A phenylalanine followed directly by a proline marks this site, a nonpolar landmark on a surface built mostly of β-strands. The target is a tail fiber-like repeat protein from Eubacteriales, possibly just one domain of it, and the binder is a helical miniprotein of 63 residues.

Target sequence: MNQETIKVGDKTYNIANGSCSLHLSNGETATVAIIIGSNMINDIHKNLSENSTITKYTADGVEEWQRGDLVYTGEVKLKSDFPVRIEQKQTGTDDEGKPVYSNVEALEDVVIVEYRTPNIQDKIQSQAEEIKSLRATVDTLILSGLEG

Starting binder: SLSKEQARGFREIARKFGADLGEELEEALDALEAGDEENPAAKRYSQEEFAREFMRALFRALQ

This is the structural model for those sequences.
Amino acid sequence: MNQETIKVGDKTYNIANGSCSLHLSNGETATVAIIIGSNMINDIHKNLSENSTITKYTADGVEEWQRGDLVYTGEVKLKSDFPVRIEQKQTGTDDEGKPVYSNVEALEDVVIVEYRTPNIQDKIQSQAEEIKSLRATVDTLILSGLEG
Amino acid sequence: SLSKEQARGFREIARKFGADLGEELEEALDALEAGDEENPAAKRYSQEEFAREFMRALFRALQ
């Protein structure tokens, strides 16, 4: 089983499968668990601080989305031996001598990083109010010209 | 679709980490472990879809 990934700047990071909530636009905090691997935590932190464009890929390497409107908070939480994917492992043989497989979690050290998301519903409401106000202004201008 | 043995394996992992899988994943596992082929929940997910949703549930429990 492959890992989901994110690309930030020139770096692509493996992430714990299912850990990315960076697609949200509900005004809440969003997170992702980056598998540290051979990276230094300080280098990850610096890269996230310097690069606002994030691209998410599926475990099959297919681009899922890209965005640049998230705000990295600088919060970093280290977790050791964190489940990052499910693998199949042979656990024995059956009565016919065929291999028996079971699901096993693969564990890695990760950093869970935090972003703030925009609130899309507030933006929609704000744009609706702006349109309503603009319409009222236009109606007032039209009425004023007729009186003049 | 998932085998009965795979469904048991996922349940064992969830138990190990104390993860609440949620209603849709629990229903699917229950149907698969029971061999209830007429239950739509047994066919709700492909193997890839189930693994993806399972990992999301596991992460919610552990973060």
């Amino acid at each position: 089983m492959n890992q989901e990934t994110i690309k930030v700047g020139d770096k692509t990071y493996n992430i714990a499968n299912g850990s990315c909530s960076l697609h949200l636009s509900n005004g809440e905090t969003a997170t992702v668990a980056i598998i540290i691997g051979s990276n230094m935590i300080n280098d990850i932190h610096k890269n996230l601080s310097e690069n606002s464009t994030i691209t998410k890929y599926t475990a099959d390497g297919v681009e899922e989305w890209q965005r640049g409107d998230l705000v990295y908070t600088g919060e970093v939480k280290l977790k050791s031996d964190f489940p990052v994917r499910i693998e199949q492992k042979q656990t024995g043989t059956d009565d016919e001598g065929k291999p028996v497989y079971s699901n096993v979690e693969a564990l890695e050290d990760v950093v869970i990083v935090e972003y703030r998301t925009p609130n899309i519903q507030d933006k929609i409401q704000s744009q609706a109010e702006e349109i309503k106000s603009l319409r009222a202004t236009v109606d007032t201008l039209i009425l004023s010209g007729l009186e003049g | 679709s998932l085998s009965k043995e795979q469904a048991r394996g996922f349940r064992e992992i969830a138990r190990k980490f104390g993860a609440d899988l949620g209603e849709e994943l629990e229903e699917a596992l229950d149907a698969l472990e029971a061999g209830d082929e007429e239950n739509p929940a047994a066919k709700r997910y492909s193997q890839e879809e189930f693994a993806r949703e399972f990992m999301r549930a596991l992460f919610r429990a552990l973060q």

The structures are computed, and every change in binding described here is a prediction rather than a measurement.

The landmark pair is the target's F82 and P83. Binder helix 4 lies across the stretch from F82 to I86 and reaches the target loop at N17 to S19, while helix 1 runs along target N103 to E105. Each trial makes one substitution in the parent sequence, meaning the best design up to that point.

The first trial is E49L, at a helix 4 glutamate with no persistent contact to the target. The predicted effect on binding is favorable. The leucine makes no lasting contact either, so the contacts do not explain the gain, though leucine's liking for helices may contribute. L49 enters the parent sequence.

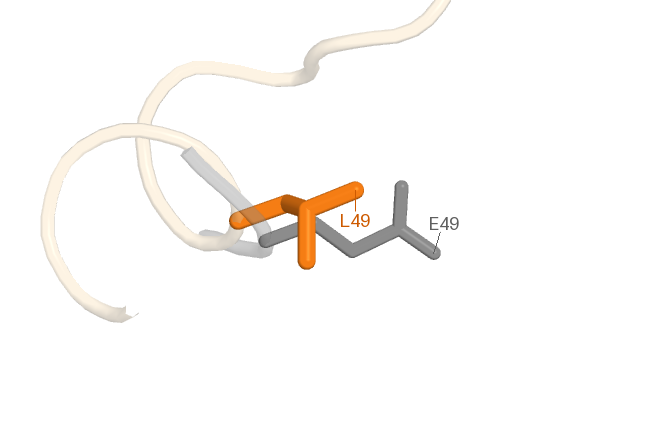
E49L, with no target residue near enough to draw; in the close-ups the old side chain is gray, the new one orange and target residues blue. Each close-up shows one of several predicted models, with close polar atoms joined by dashes; a bond that most other predictions lack is treated as absent in the text.

G9F changes a helix 1 glycine that only grazes target S102 and N103. Against the parent sequence, its predicted binding is judged far worse. The variant cannot be placed on the target with confidence. A broad, rigid ring probably fits badly against these polar residues and has nothing to offer their hydrogen-bonding groups.

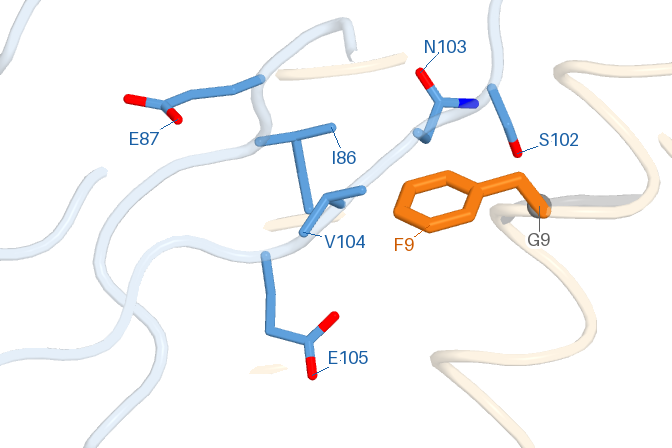
G9F, overlaid on the parent's pose, with target I86, E87 and S102 to E105.

In helix 4, M55 nestles against target N17, V84, R85 and I86, and the next trial is M55Y. This is likely a much poorer binder than the parent, and no reliable complex emerges. Methionine can bend to follow an uneven surface, whereas tyrosine presumably cannot fit its flat ring and hydroxyl into the same space.

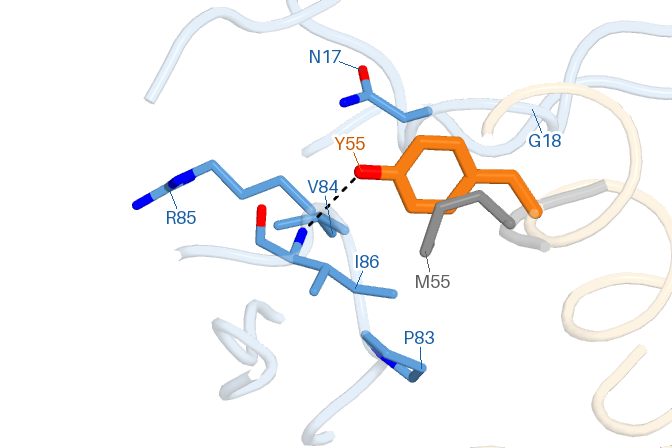
M55Y with target N17, G18 and P83 to I86.

R52Q replaces a helix 4 arginine that brushes target M1 and E4. The computed effect on binding is neutral. Glutamine keeps no regular contact with the target, which suggests that the arginine's touch and positive charge contribute little. The parent retains R52.

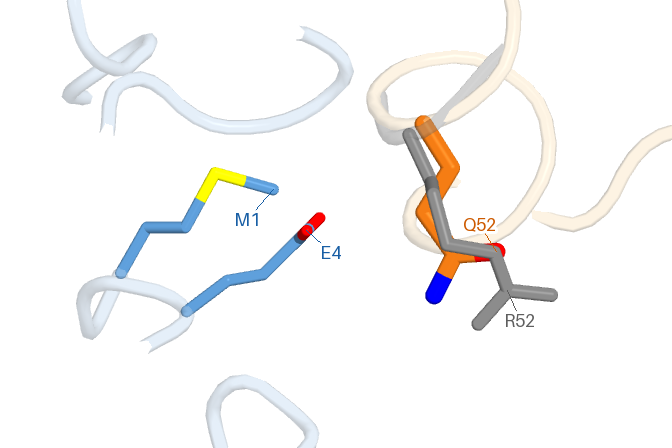
R52Q with target M1 and E4.

I13N alters a helix 1 isoleucine resting on target N103, V104 and E105. Predicted binding comes out far worse, with no dependable placement of the binder. Although some of these neighbors are polar, a strand also presents backbone and side-chain carbons, which isoleucine can cover. Asparagine likely gives up that cover and brings an amide that is costly to take out of water.

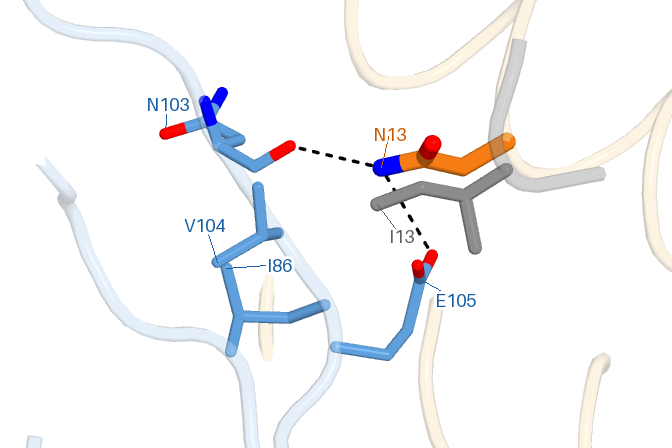
I13N with target I86, N103, V104 and E105.

F59Q comes next, at the helix 4 ring that lies against target S19, A33, F82 and I112. The variant is expected to bind much more poorly than the parent. Its position on the target becomes uncertain, plausibly because a slender polar side chain cannot replace an aromatic ring in this largely hydrophobic patch.

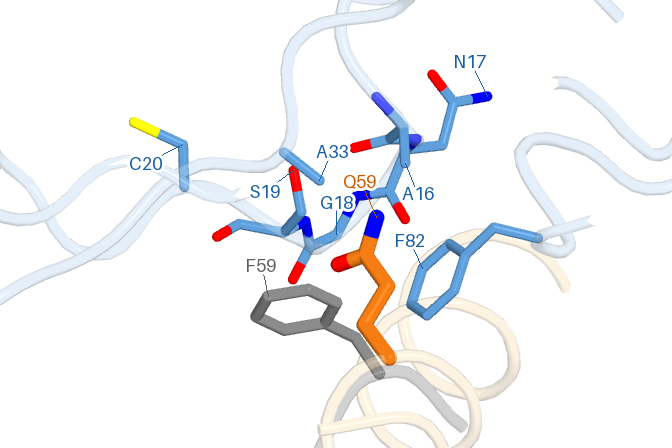
F59Q, overlaid on the parent's pose, with target A16 to C20, A33 and F82.

R52D returns to the arginine that skims target M1 and E4. The predicted effect is strongly detrimental, and the modelled complex is no longer trustworthy. Since glutamine was tolerated, losing the arginine is unlikely to be the cause. Aspartate may repel target E4, and its poor helix propensity could also unsettle helix 4.

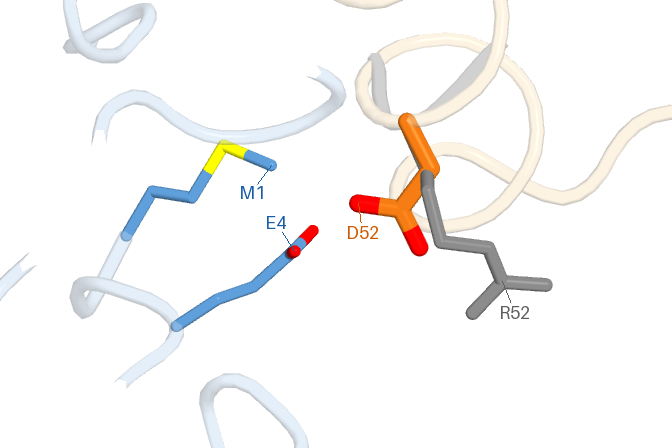
R52D, overlaid on the parent's pose, with target M1 and E4.

Near the end of helix 4, L62 sits on target F82 and P83, and the substitution here is L62F. Binding is judged far worse in the prediction, which yields no convincing arrangement of the two chains. A ring might seem a natural partner for phenylalanine and proline, but the shape of the space apparently suits the smaller, branched leucine.

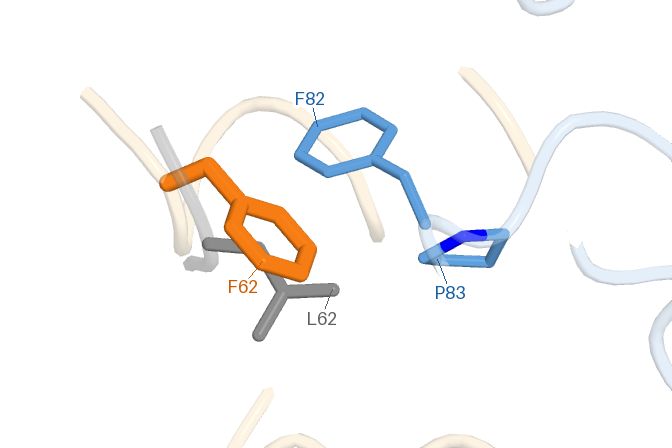
L62F with target F82 and P83.

K16M replaces the helix 1 lysine that forms a salt bridge with target E105. It is likely a far poorer binder than the parent, with no well-defined binding mode. Methionine offers a similarly long chain without the charge, so the ion pair seems to be what matters here.

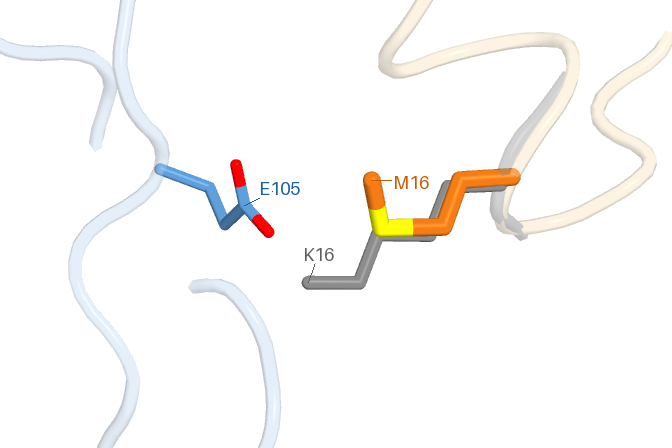
K16M, overlaid on the parent's pose, with target E105.

L58F changes another helix 4 leucine, this one leaning on target P83. The modelled effect on binding is severely detrimental, and again the binder finds no secure position. Binder F17 and L62 also meet that proline, so a larger side chain may crowd its neighbors or lift the helix away.

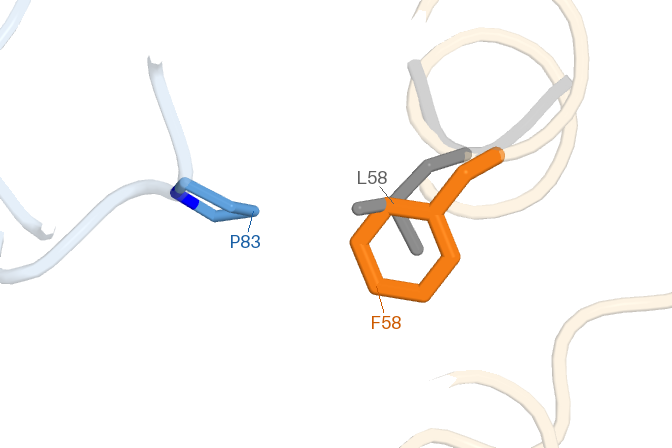
L58F, overlaid on the parent's pose, with target P83.

A51E lengthens a helix 4 alanine in contact with target M1. Compared with the parent sequence, its predicted binding is better. The glutamate still lies against M1, and elsewhere binder E5 now meets target V100. No new salt bridge appears, so the gain may reflect a small adjustment in how the binder sits. E51 is carried forward with L49.

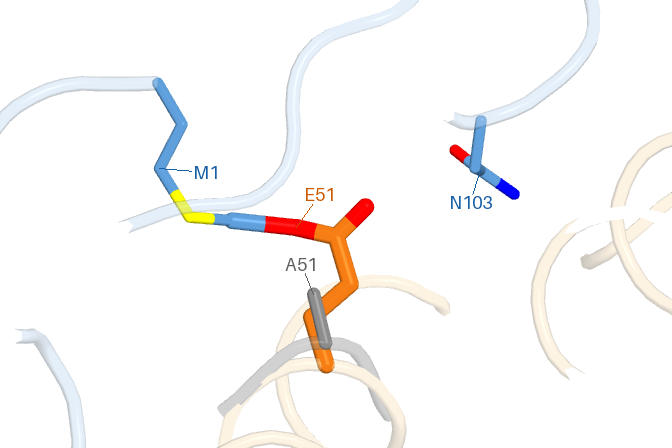
A51E with target M1 and N103.

G9E revisits the helix 1 glycine and its faint contact with target S102 and N103. The variant is expected to bind better than the parent. E9 rests against both residues and hydrogen-bonds to them, including to the backbone of N103. Binder K16 also settles against target E105, while binder Q6 loses its hold on N103 and the contact between binder E5 and target V100 disappears.

The trade is evidently worthwhile in the model. Unlike phenylalanine, glutamate is flexible and can accept hydrogen bonds from this polar strand, and replacing a glycine may steady the helix too. E9 joins the parent sequence.

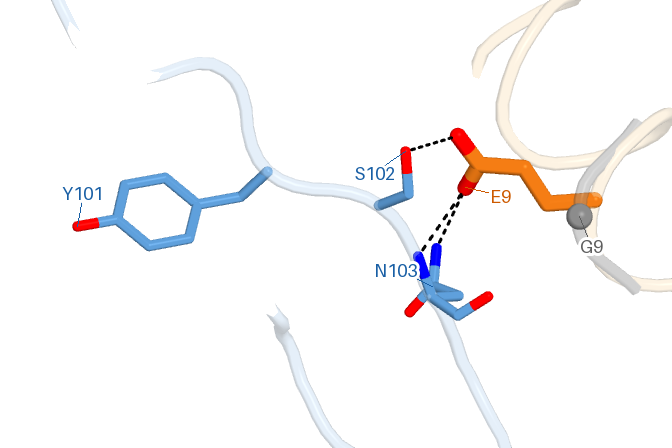
G9E with target Y101, S102 and N103.

I13H is made at the isoleucine that now lies on target V104 and E105. The predicted effect is heavily detrimental. Histidine hydrogen-bonds to target E105 and the N103 backbone, and binder M55 gains contact with target P83. However, the contact with V104 goes, binder K16 loses both its salt bridge and its packing with E105, and E9 no longer sits snugly on N103. New hydrogen bonds apparently cannot pay for the interactions they displace, and as with asparagine, a polar residue serves poorly here.

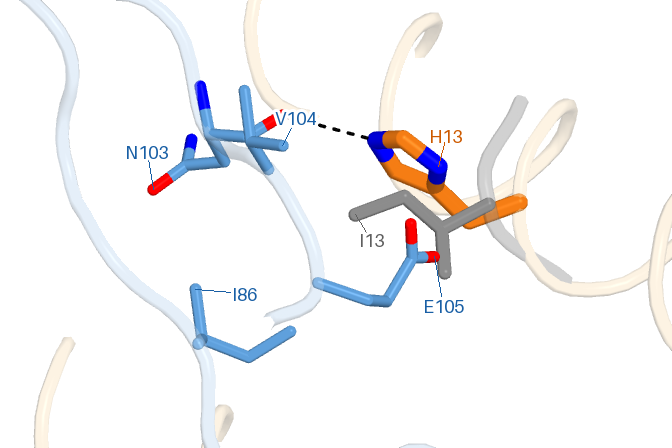
I13H with target I86, N103, V104 and E105.

E38D shortens a binder loop glutamate that has no sustained contact with the target. Its predicted binding is judged equivalent to the parent's. The aspartate keeps the charge and also stays clear of the interface, so little change is unsurprising. It is not adopted.

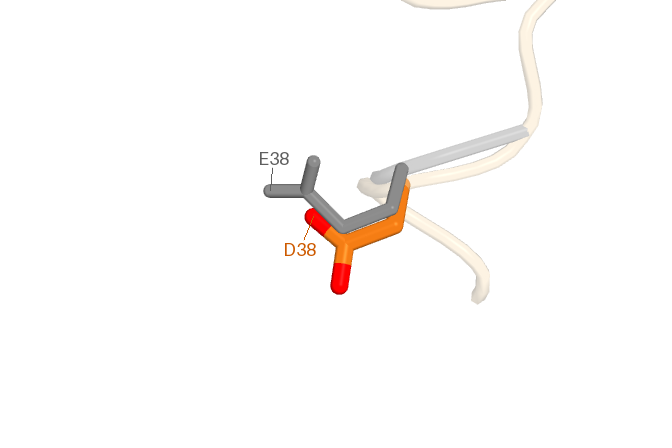
E38D, with no target residue near enough to draw.

E23P puts proline into helix 2, at another glutamate that does not engage the target. The variant is likely on par with the parent. Proline forms no contact, and although it often disrupts helices, any local distortion seems not to reach the binding face. The parent keeps E23.

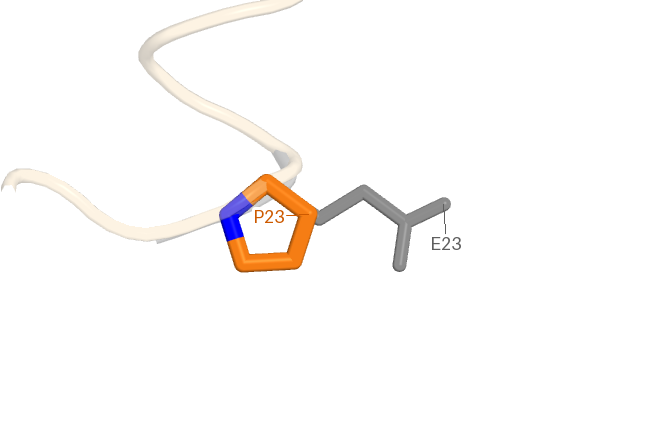
E23P, with no target residue near enough to draw.

F10Y adds a hydroxyl to the helix 1 ring that lies against target I86 and N103. The computed effect on binding is neutral. Tyrosine keeps the same partners, suggesting that the ring does the work and the hydroxyl is simply accommodated. F10 stays.

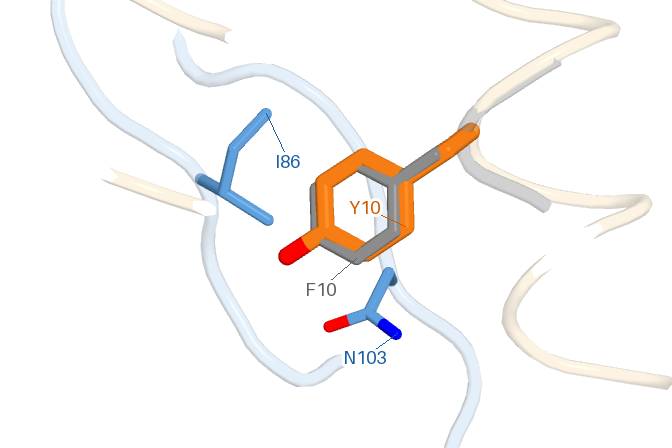
F10Y with target I86 and N103.

R8E reverses the charge at a helix 1 position with no regular target contact. Predicted binding is about the same as the parent's. Glutamate likewise stays out of the interface, so charge here appears to matter little, and R8 remains.

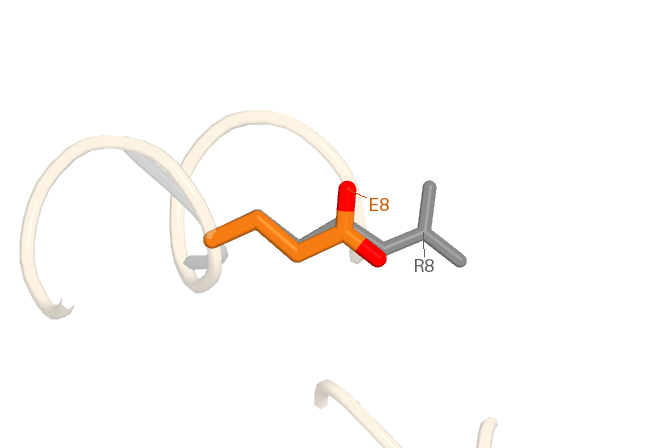
R8E, with no target residue near enough to draw.

F59E replaces the helix 4 ring, which in the current parent meets target S19, F82 and I112. This is likely a much poorer binder, and no credible complex is obtained. As with glutamine, the ring's hydrophobic surface is lost, and burying a carboxylate here would probably add a further cost.

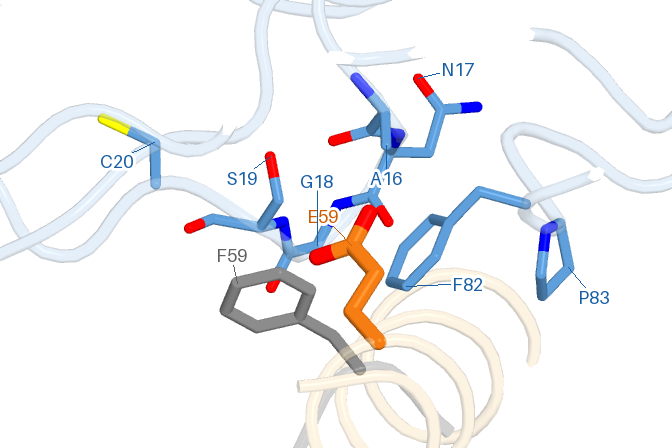
F59E, overlaid on the parent's pose, with target A16 to C20, F82 and P83.

L62Y changes the leucine on target F82 and P83, whose backbone in this parent also hydrogen-bonds to target K79. The predicted effect is detrimental. Tyrosine still reaches F82 and P83, but the bond to K79 is lost, as are binder Q63's hydrogen bond to target T31 and K16's packing against E105. The ring probably displaces the end of the helix. The penalty is milder than with phenylalanine, tried in an earlier parent, but neither aromatic matches leucine.

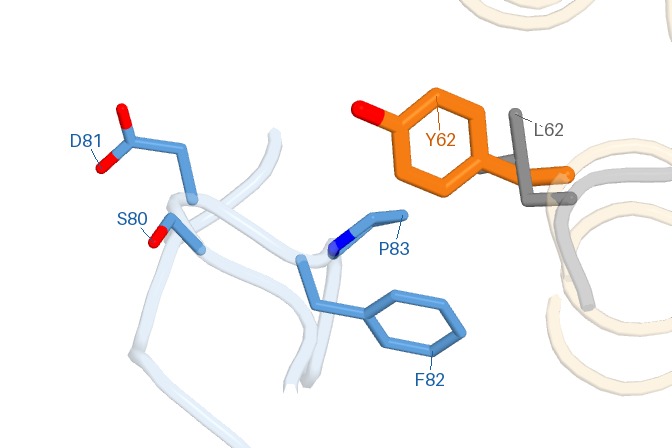
L62Y with target S80 to P83.

The best design overall is therefore G9E/E49L/A51E. It is predicted to bind far better than the starting design, and its interface is modelled with confidence. In this complex, binder E51 rests on target I86.

Final binder: SLSKEQAREFREIARKFGADLGEELEEALDALEAGDEENPAAKRYSQELFEREFMRALFRALQ

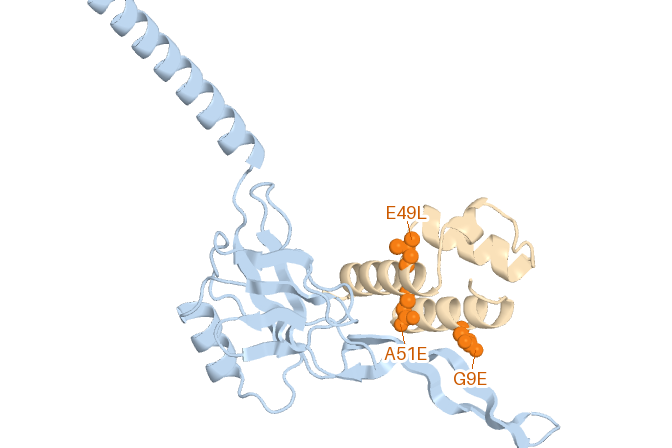
The final complex, with the target in pale blue, the binder in pale orange and the side chains that differ from the start as orange spheres.

What the predictions favor against this target is a closely fitted hydrophobic face on helix 4. That means a flexible methionine at binder position 55 against target V84 to I86, leucines at 58 and 62 on P83 and the F82–P83 pair, and phenylalanine at 59 against S19, F82 and I112. Binder F17 and F54 add cover over P83 and I86, though neither was varied.

Along the target strand from S102 to E105, the predictions favor a hydrogen-bonding glutamate at binder position 9, nonpolar isoleucine at 13 and a positive charge at 16 to pair with E105. Either phenylalanine or tyrosine serves at 10. Leucine at 49 and glutamate at 51 are also preferred, for less clear reasons, while positions 8, 23 and 38 tolerate the changes tried. They argue against aromatic rings at 9, 55, 58 and 62, polar replacements at 13 and 59, an uncharged residue at 16, and aspartate at 52 near the target's E4.